# Side-chain replacements in an antibody against the toxin RelE

The target is the bacterial addiction module toxin RelE: MEFKILLGEPDVSNYWSALDKKYDAGTLAGKEKSLFKKILKASNLLATNPRSKSLSTHEIKVLSNKYGFKVFQSYLENKVPSAGRMFWAYGPDKEQITILAIEPHPDMKTKAYARVKLSKFAASKKKK

The starting antibody Fv is: VH: QITLKESGPTLVKPTQTLTLTCTVSGFDLDFFEVHWIRQPPGKALEWLGVIWQNGKKRYNAAFMSRLTITKDNSKNQVVLTMNNMDPVDTATYYCARATRFRGYFSYWGQGTLVTVSS VL: DIQMTQSPSSLSASVGDRVTITCKASQDISYRLAWYQQKPGKAPKLLIYDASRRHTGVPDRFSGSGYGTDFTFTISSLQPEDIATYFCQQIYYPPYTFGQGTKLEIK

The two are predicted to dock like this:
Amino acid sequence: MEFKILLGEPDVSNYWSALDKKYDAGTLAGKEKSLFKKILKASNLLATNPRSKSLSTHEIKVLSNKYGFKVFQSYLENKVPSAGRMFWAYGPDKEQITILAIEPHPDMKTKAYARVKLSKFAASKKKK
Amino acid sequence: QITLKESGPTLVKPTQTLTLTCTVSGFDLDFFEVHWIRQPPGKALEWLGVIWQNGKKRYNAAFMSRLTITKDNSKNQVVLTMNNMDPVDTATYYCARATRFRGYFSYWGQGTLVTVSS
Amino acid sequence: DIQMTQSPSSLSASVGDRVTITCKASQDISYRLAWYQQKPGKAPKLLIYDASRRHTGVPDRFSGSGYGTDFTFTISSLQPEDIATYFCQQIYYPPYTFGQGTKLEIK
Repeated sequence: MEFKILLGEPDVSNYWSALDKKYDAGTLAGKEKSLFKKILKASNLLATNPRSKSLSTHEIKVLSNKYGFKVFQSYLENKVPSAGRMFWAYGPDKEQITILAIEPHPDMKTKAYARVKLSKFAASKKKK
Repeated sequence: QITLKESGPTLVKPTQTLTLTCTVSGFDLDFFEVHWIRQPPGKALEWLGVIWQNGKKRYNAAFMSRLTITKDNSKNQVVLTMNNMDPVDTATYYCARATRFRGYFSYWGQGTLVTVSS
Repeated sequence: DIQMTQSPSSLSASVGDRVTITCKASQDISYRLAWYQQKPGKAPKLLIYDASRRHTGVPDRFSGSGYGTDFTFTISSLQPEDIATYFCQQIYYPPYTFGQGTKLEIK
């Protein structure tokens, strides 16, 4: 099964668009270029196998309780202590995954999720 | 600068096989999918198929019996092969890169007109 | 397959006019609709994505709206350079089908 990867609105979508514009212009460099590729690689794995060992996917119960749906965390890379993280959920439709937050530089001293603020599913902008 | 360019024969005889090459620059085929679309003269665009970044493919069912899409990431090339060409297949053929995550076609090649006639 | 039906098939308008083109999908496609501009001899150019969002560099006079099956594309004040054919496309489910196009001319 392959999932379609969607971006949470507005924050994840805006964050990605800023990187994407620099990539297309050929002006993305250094750590930003490395982060761009890590997000793409992790999202490709997420689309094909959310449970890949490379992603170290697990549910974040405190976020699931706060938001009212199951929230998962996956790492942008493995085998590093301060690896970036992405938070995501299944949906809004079948065979979809929405990336709801990206934390490129998590603070290792605070593994708490209190600062994590999730974006909204794109479908939440339904026309009246 | 992102570019896509279609190349191959412009004249093909009925029953022959068409092979078109899309050469890309400014992005990495390991991360982005490429679509093939055609437009018969004066008519609507027709989506032919896609090859995703992971090498998986999907074809429009109307063409799938005679359509193959392949790629070589090291050469920056995506190749369309269409068997058993017919005069109704006369069209301008485009390759396009979809926007990552959103899937809309923001970058197109210039297109190449392929005429199928005796 | 999801059929996309545009109206009108052709349209003639004056500079400064408000132009409206509609697109109907044969089934619910949510917001997964794009609008493209195509000039003779050129590849299509993306104008609107996700039914209502302008692509980078697209002038404010171009807009889109809709959800589900009924979608509208509007040029608020027609300019001479807007002479083209306009297409909608759904990207909800493959095959990613296009509308038949609306040819826009200046009176």

The site is largely helical. It combines hydrophobic target residues such as W16, Y23, F36 and L40 with acidic D20 and D24, basic K37 and polar N44. Strand residues K4 to L7 and the tail from A122 to K126 extend it. Numbering runs sequentially along each chain, without an antibody numbering scheme.

All structures and binding outcomes here are computed, not measured. Each variant is built on and compared with the working design, the best one so far.

1. Heavy-chain D30Q/F31L/R97N is predicted to be harmful. Heavy-chain R97 forms a salt bridge with target D24, whereas the shorter, neutral asparagine makes no lasting contact. The leucine keeps the phenylalanine's packing against target K37 and L40 and adds K41, while position 30 only grazes target N44 either way. The lost salt bridge is a plausible cause, though it is not tested alone.

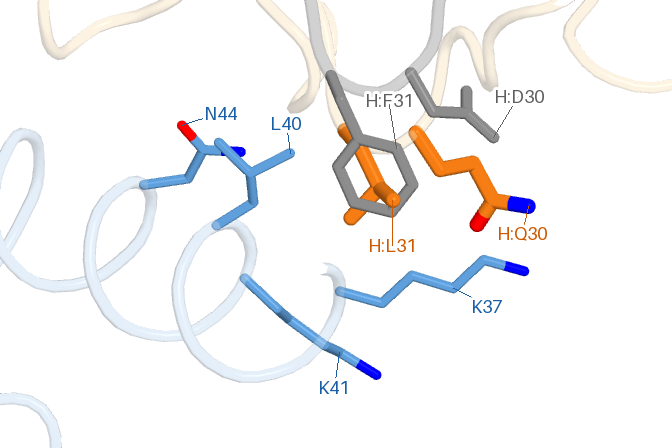
Heavy-chain F31L and D30Q beside target K37, L40, K41 and N44, with old side chains gray, new ones orange and target residues blue. Each close-up shows one of several predicted models, with close polar atoms joined by dashes; the text counts only contacts that most of the models share.

2. Light-chain R53E/T56D is predicted to be harmless. Reversing the charge at light-chain 53 removes a salt bridge to target E9, while the new D56 pairs with target K21, which the threonine only brushes. One ion pair may offset the other, and the working design stays as it is.

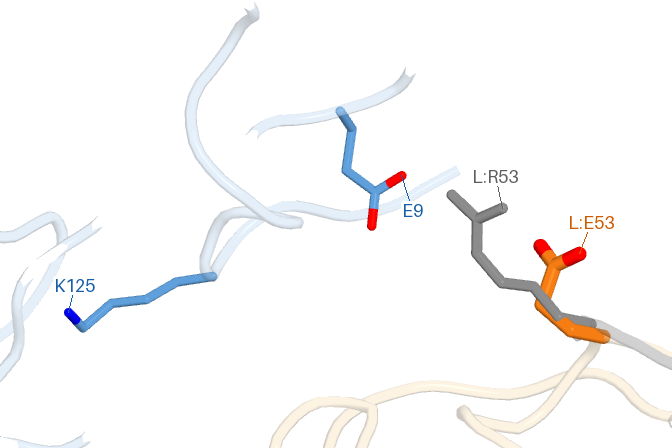
Light-chain R53E with target E9 and K125.

3. With heavy-chain G26A/R97G and light-chain Y31H, predicted affinity falls. The alanine loses a faint contact with target Y23, and the histidine scarcely reaches target A122, on which the tyrosine rests. Glycine cannot replace the arginine's salt bridge to target D24. Together with variant 1, this suggests that heavy-chain R97 is worth keeping.

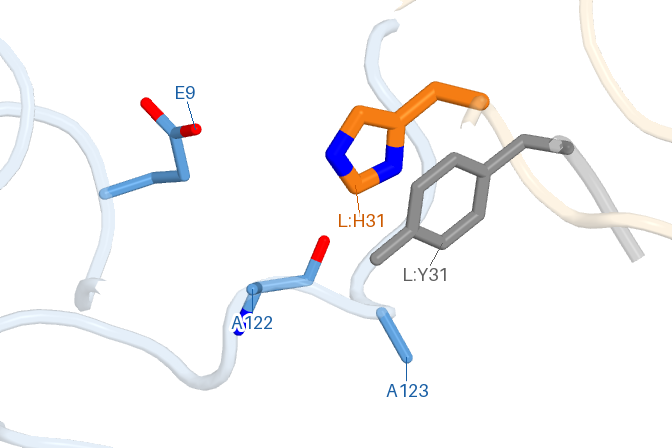
Light-chain Y31H with target E9, A122 and A123.

4. Light-chain R53Y leaves predicted affinity about the same and is not kept. The salt bridge to target E9 disappears, and the tyrosine finds no stable partner. Because the replacement stands alone, it suggests that this bridge contributes little, as often happens when water competes well for both charges.

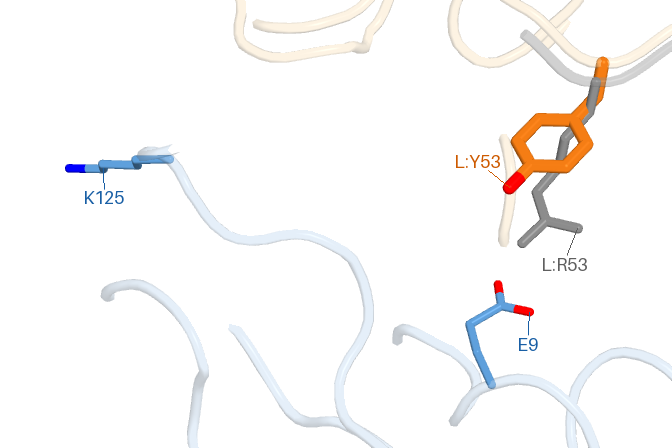
Light-chain R53Y with target E9 and K125.

5. Light-chain Y31W/R32Q is predicted to be tolerated. The larger tryptophan ring extends the packing from target A122 to A123. Glutamine removes a positive charge near target K4 and hydrogen bonds to that lysine instead. Both changes look chemically favorable, so the contacts do not explain the lack of a gain. Neither is carried forward.

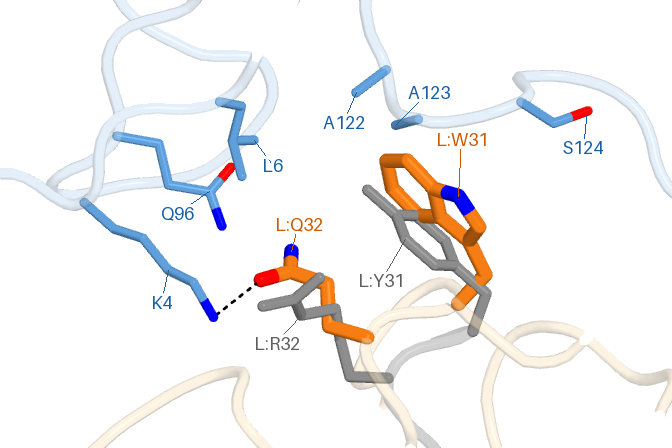
Light-chain Y31W/R32Q with target K4, L6, A122 and A123.

6. For heavy-chain F31L/Q53L with light-chain Y31N, predicted affinity is essentially unchanged. Heavy-chain L31 again adds target K41 to its contacts. Heavy-chain L53 still lies against target N44 but cannot make the glutamine's hydrogen bond. The light-chain asparagine sits on target A123 in place of A122. Gains and losses may cancel, and the starting antibody remains the working design.

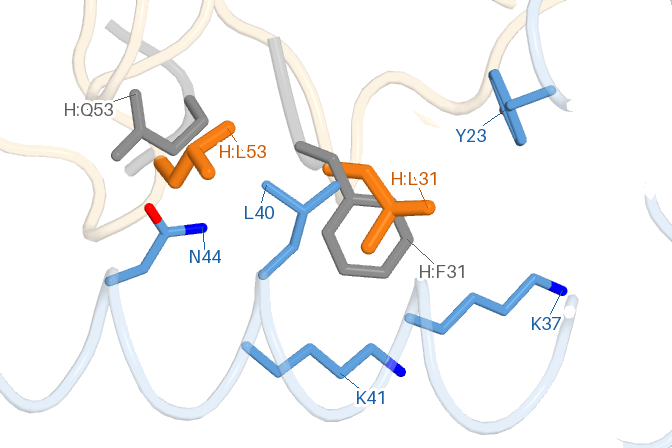
Heavy-chain F31L/Q53L with target K37, L40, K41 and N44.

7. Heavy-chain F31L/R100F is predicted to be harmless, with no gain to carry forward. Heavy-chain R100 leans on target L40 and hydrogen bonds to N44, whereas phenylalanine fits against target I5, S43 and N44. The leucine behaves as in variant 6. Ring packing appears able to stand in for the arginine's contacts.

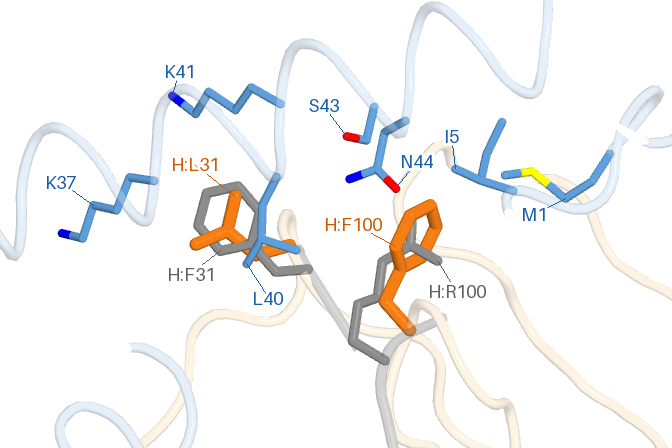
Heavy-chain F31L/R100F with target I5, K37, L40, S43 and N44.

8. Light-chain Y31N, on its own, is expected to enhance affinity. Its contact moves from target A122 to A123. Nearby, light-chain S30 gains hydrogen bonds to the backbone of target A123 and S124, and light-chain D28 meets target K125. The smaller side chain may let this loop settle against the target's tail. Those neighboring gains are absent in variant 6, so the benefit seems to depend on context. This becomes the working design.

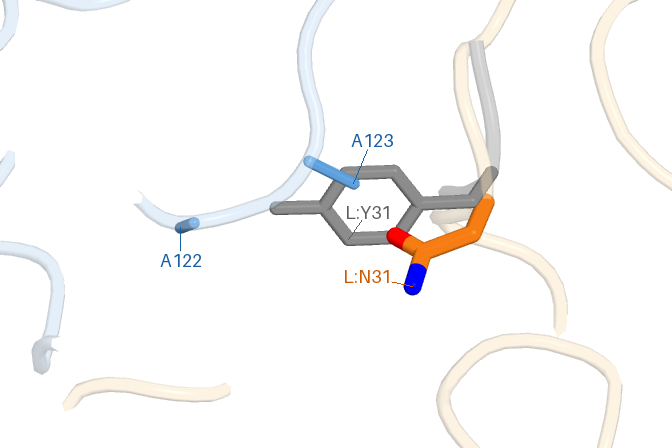
Light-chain Y31N with target A122 and A123.

9. Heavy-chain K56R/T99D/R102Y is predicted to be severely damaging. Position 56 remains only marginally in contact with target E2. The aspartate puts a negative charge near target D20, where threonine has no lasting contact. Tyrosine keeps the hydrogen bond to target S13 and adds packing on L7, but light-chain D28 and S30 lose contacts with the tail. Charge repulsion and removal of R102 could both contribute, and this variant cannot separate them.

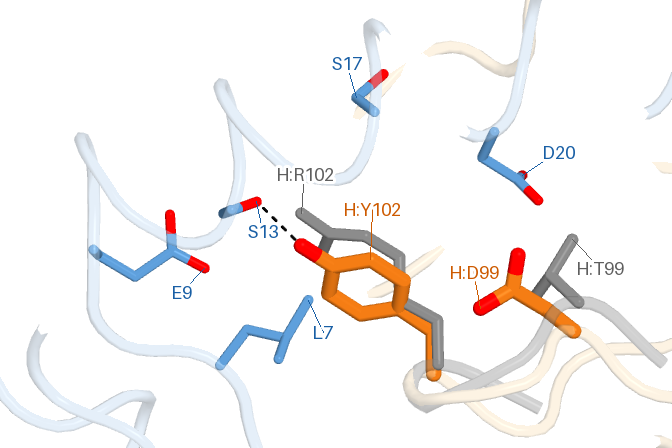
Heavy-chain T99D and R102Y with target L7, S13, S17 and D20.

10. With heavy-chain R100F/R102Y and light-chain P94Y, predicted affinity is lower. Heavy-chain F100 trades the hydrogen bond to target N44 for packing across L40, S43 and N44. Heavy-chain Y102 loses the arginine's hydrogen bond to target S13 and only skims I5. Light-chain 94 stays off the target, and several tail contacts vanish. Since R100F is tolerated in variant 7, suspicion falls more on the two tyrosines.

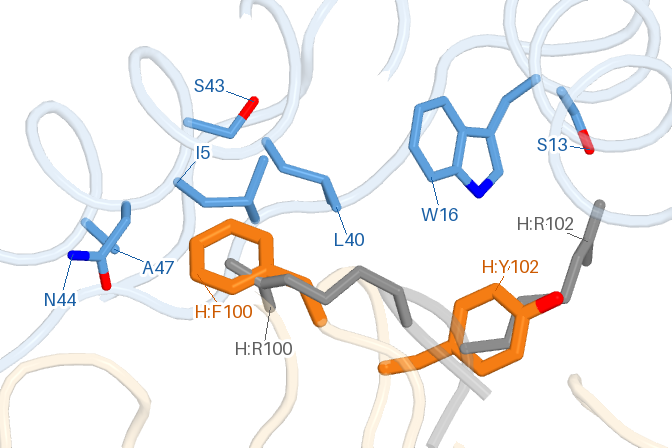
Heavy-chain R100F/R102Y with target I5, S13, L40, S43 and N44.

11. Heavy-chain R100E is expected to reduce affinity sharply. Glutamate gives up both the packing on target L40 and the hydrogen bond to N44, and contacts with target Y23 and the tail also thin out. Loss of positive charge alone is an unlikely explanation, because neutral phenylalanine is tolerated here. More probably, a short, strongly hydrated acid is a poor cover for this partly hydrophobic surface.

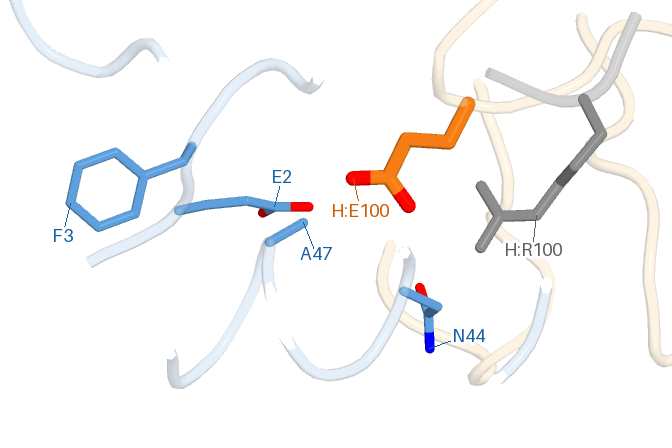
Heavy-chain R100E, with the old binder overlaid on the new pose, beside target E2, F3, N44 and A47.

12. Heavy-chain F32K/K56R is predicted to be advantageous. Heavy-chain F32 rests against target Y23 and F36. Lysine keeps the Y23 contact and adds salt bridges to target D20 and D24, a good match for a hydrocarbon stem with a charged tip. Heavy-chain R56 turns a marginal contact with target E2 into a salt bridge and reaches T48, which it does not do in variant 9. These gains apparently outweigh hydrogen bonds lost from heavy-chain Q53 and Y107. Both replacements enter the working design.

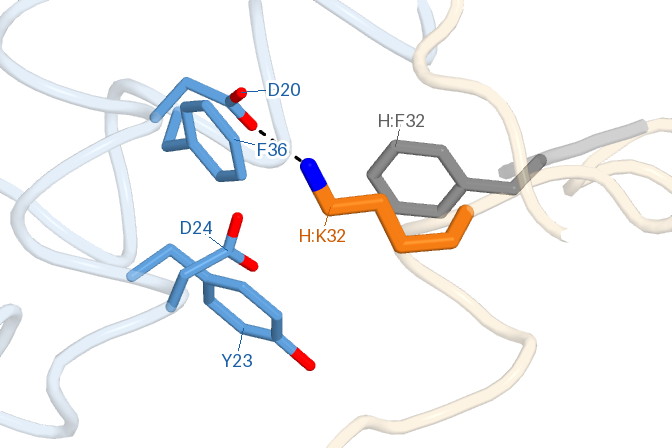
Heavy-chain F32K with target D20, Y23, D24 and F36.

13. Light-chain S30L/R32Y is predicted to be harmful. Leucine still touches target S124 but loses the serine's hydrogen bonds to the backbone of A123 and S124. Tyrosine relieves the like-charge pairing with target K4 and lies against K4 and L6, yet forfeits the arginine's hydrogen bond to the A123 backbone. Polar contacts with the tail seem to be worth more than the added hydrophobic surface.

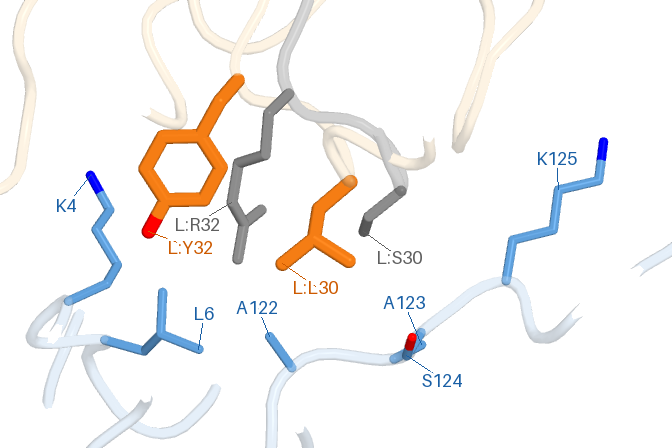
Light-chain S30L/R32Y with target K4, L6, A123 and S124.

14. With heavy-chain N54D/T99D/R100F, predicted affinity rises. Position 54 sits against target N44 before and after. Heavy-chain D99, replacing a barely engaged threonine, both contacts and hydrogen bonds to target W16, despite the nearby charge of D20. Heavy-chain F100 covers target I5, L40, S43 and N44, and heavy-chain R56 takes over hydrogen bonding to N44, although heavy-chain K32 loses its bridge to target D24. T99D and R100F also occur in unfavorable variants, so their value probably depends on their surroundings. All three replacements are carried forward.

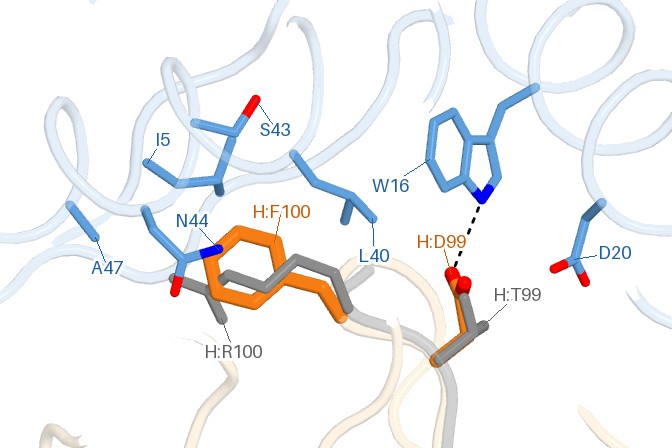
Heavy-chain T99D and R100F with target I5, W16, D20, L40, S43 and N44.

15. Heavy-chain F31L with light-chain P94Y/Y96F is predicted to be damaging. Heavy-chain F31 now spans target Y23, K33, F36, K37 and L40, and leucine keeps all but K33. Light-chain 94 still has no stable contact, and 96 still only brushes target K4. Elsewhere, heavy-chain F101 loses target I99 and the hold on the tail loosens. The local changes are small and do not identify a single cause.

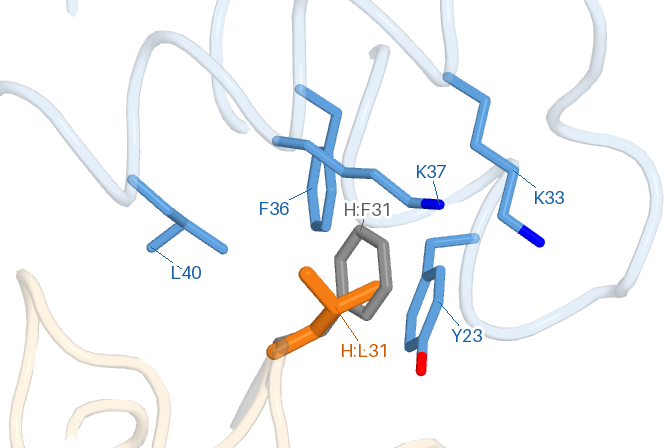
Heavy-chain F31L with target Y23, K33, F36, K37 and L40.

16. Heavy-chain F101L/R102T is expected to reduce affinity. Heavy-chain F101 nestles among target I5, L7, W16, I39, S43 and I99, while leucine reaches only I5, L7 and W16. Threonine loses the hydrogen bond that R102 now makes to target S17. An underfilled hydrophobic pocket and a missing polar contact are both reasonable explanations, and the working design is retained.

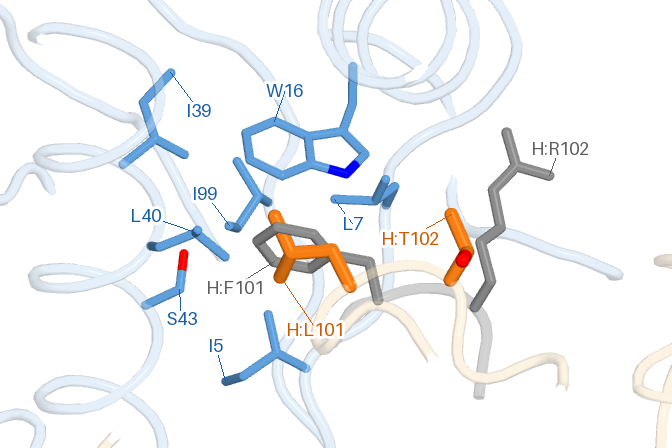
Heavy-chain F101L/R102T with target I5, L7, W16, I39, S43 and I99.

The best design overall is variant 14, which carries heavy-chain F32K/N54D/K56R/T99D/R100F and light-chain Y31N. Its predicted affinity is much higher than that of the starting antibody, and its interface is modelled with confidence.

Its sequence is: VH: QITLKESGPTLVKPTQTLTLTCTVSGFDLDFKEVHWIRQPPGKALEWLGVIWQDGRKRYNAAFMSRLTITKDNSKNQVVLTMNNMDPVDTATYYCARADFFRGYFSYWGQGTLVTVSS VL: DIQMTQSPSSLSASVGDRVTITCKASQDISNRLAWYQQKPGKAPKLLIYDASRRHTGVPDRFSGSGYGTDFTFTISSLQPEDIATYFCQQIYYPPYTFGQGTKLEIK

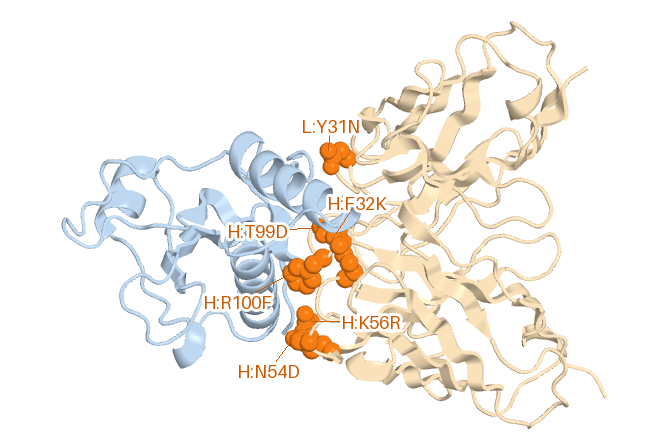
The whole final complex, with the target pale blue, the binder pale orange and side chains that differ from the start as orange spheres.

Against RelE, the predictions favor an aromatic core supplied by the heavy chain. F101 fills the pocket around target I5, L7 and W16, and F31 covers the helical surface from target Y23 to L40. Heavy-chain 100 suits a side chain able to pack near target L40 and N44, either phenylalanine or arginine.

Around that core, they favor positive heavy-chain residues facing the target's acids: K32 at D20, R97 at D24 and R56 at E2. Heavy-chain R102 supplies a hydrogen bond to target S13 or S17, and an aspartate at heavy-chain 99 fits in the combination where it bonds to target W16. On the light chain, the preference is for small polar residues, S30 and N31, that lie close to the backbone of the target's tail. Light-chain 53 appears permissive.

The predictions argue most directly against glutamate at heavy-chain 100. With less certainty, because the replacements come in groups, they also discourage removing heavy-chain R97 or R102, shrinking heavy-chain F101, or exchanging the light chain's hydrogen bonds to the tail for hydrophobic bulk.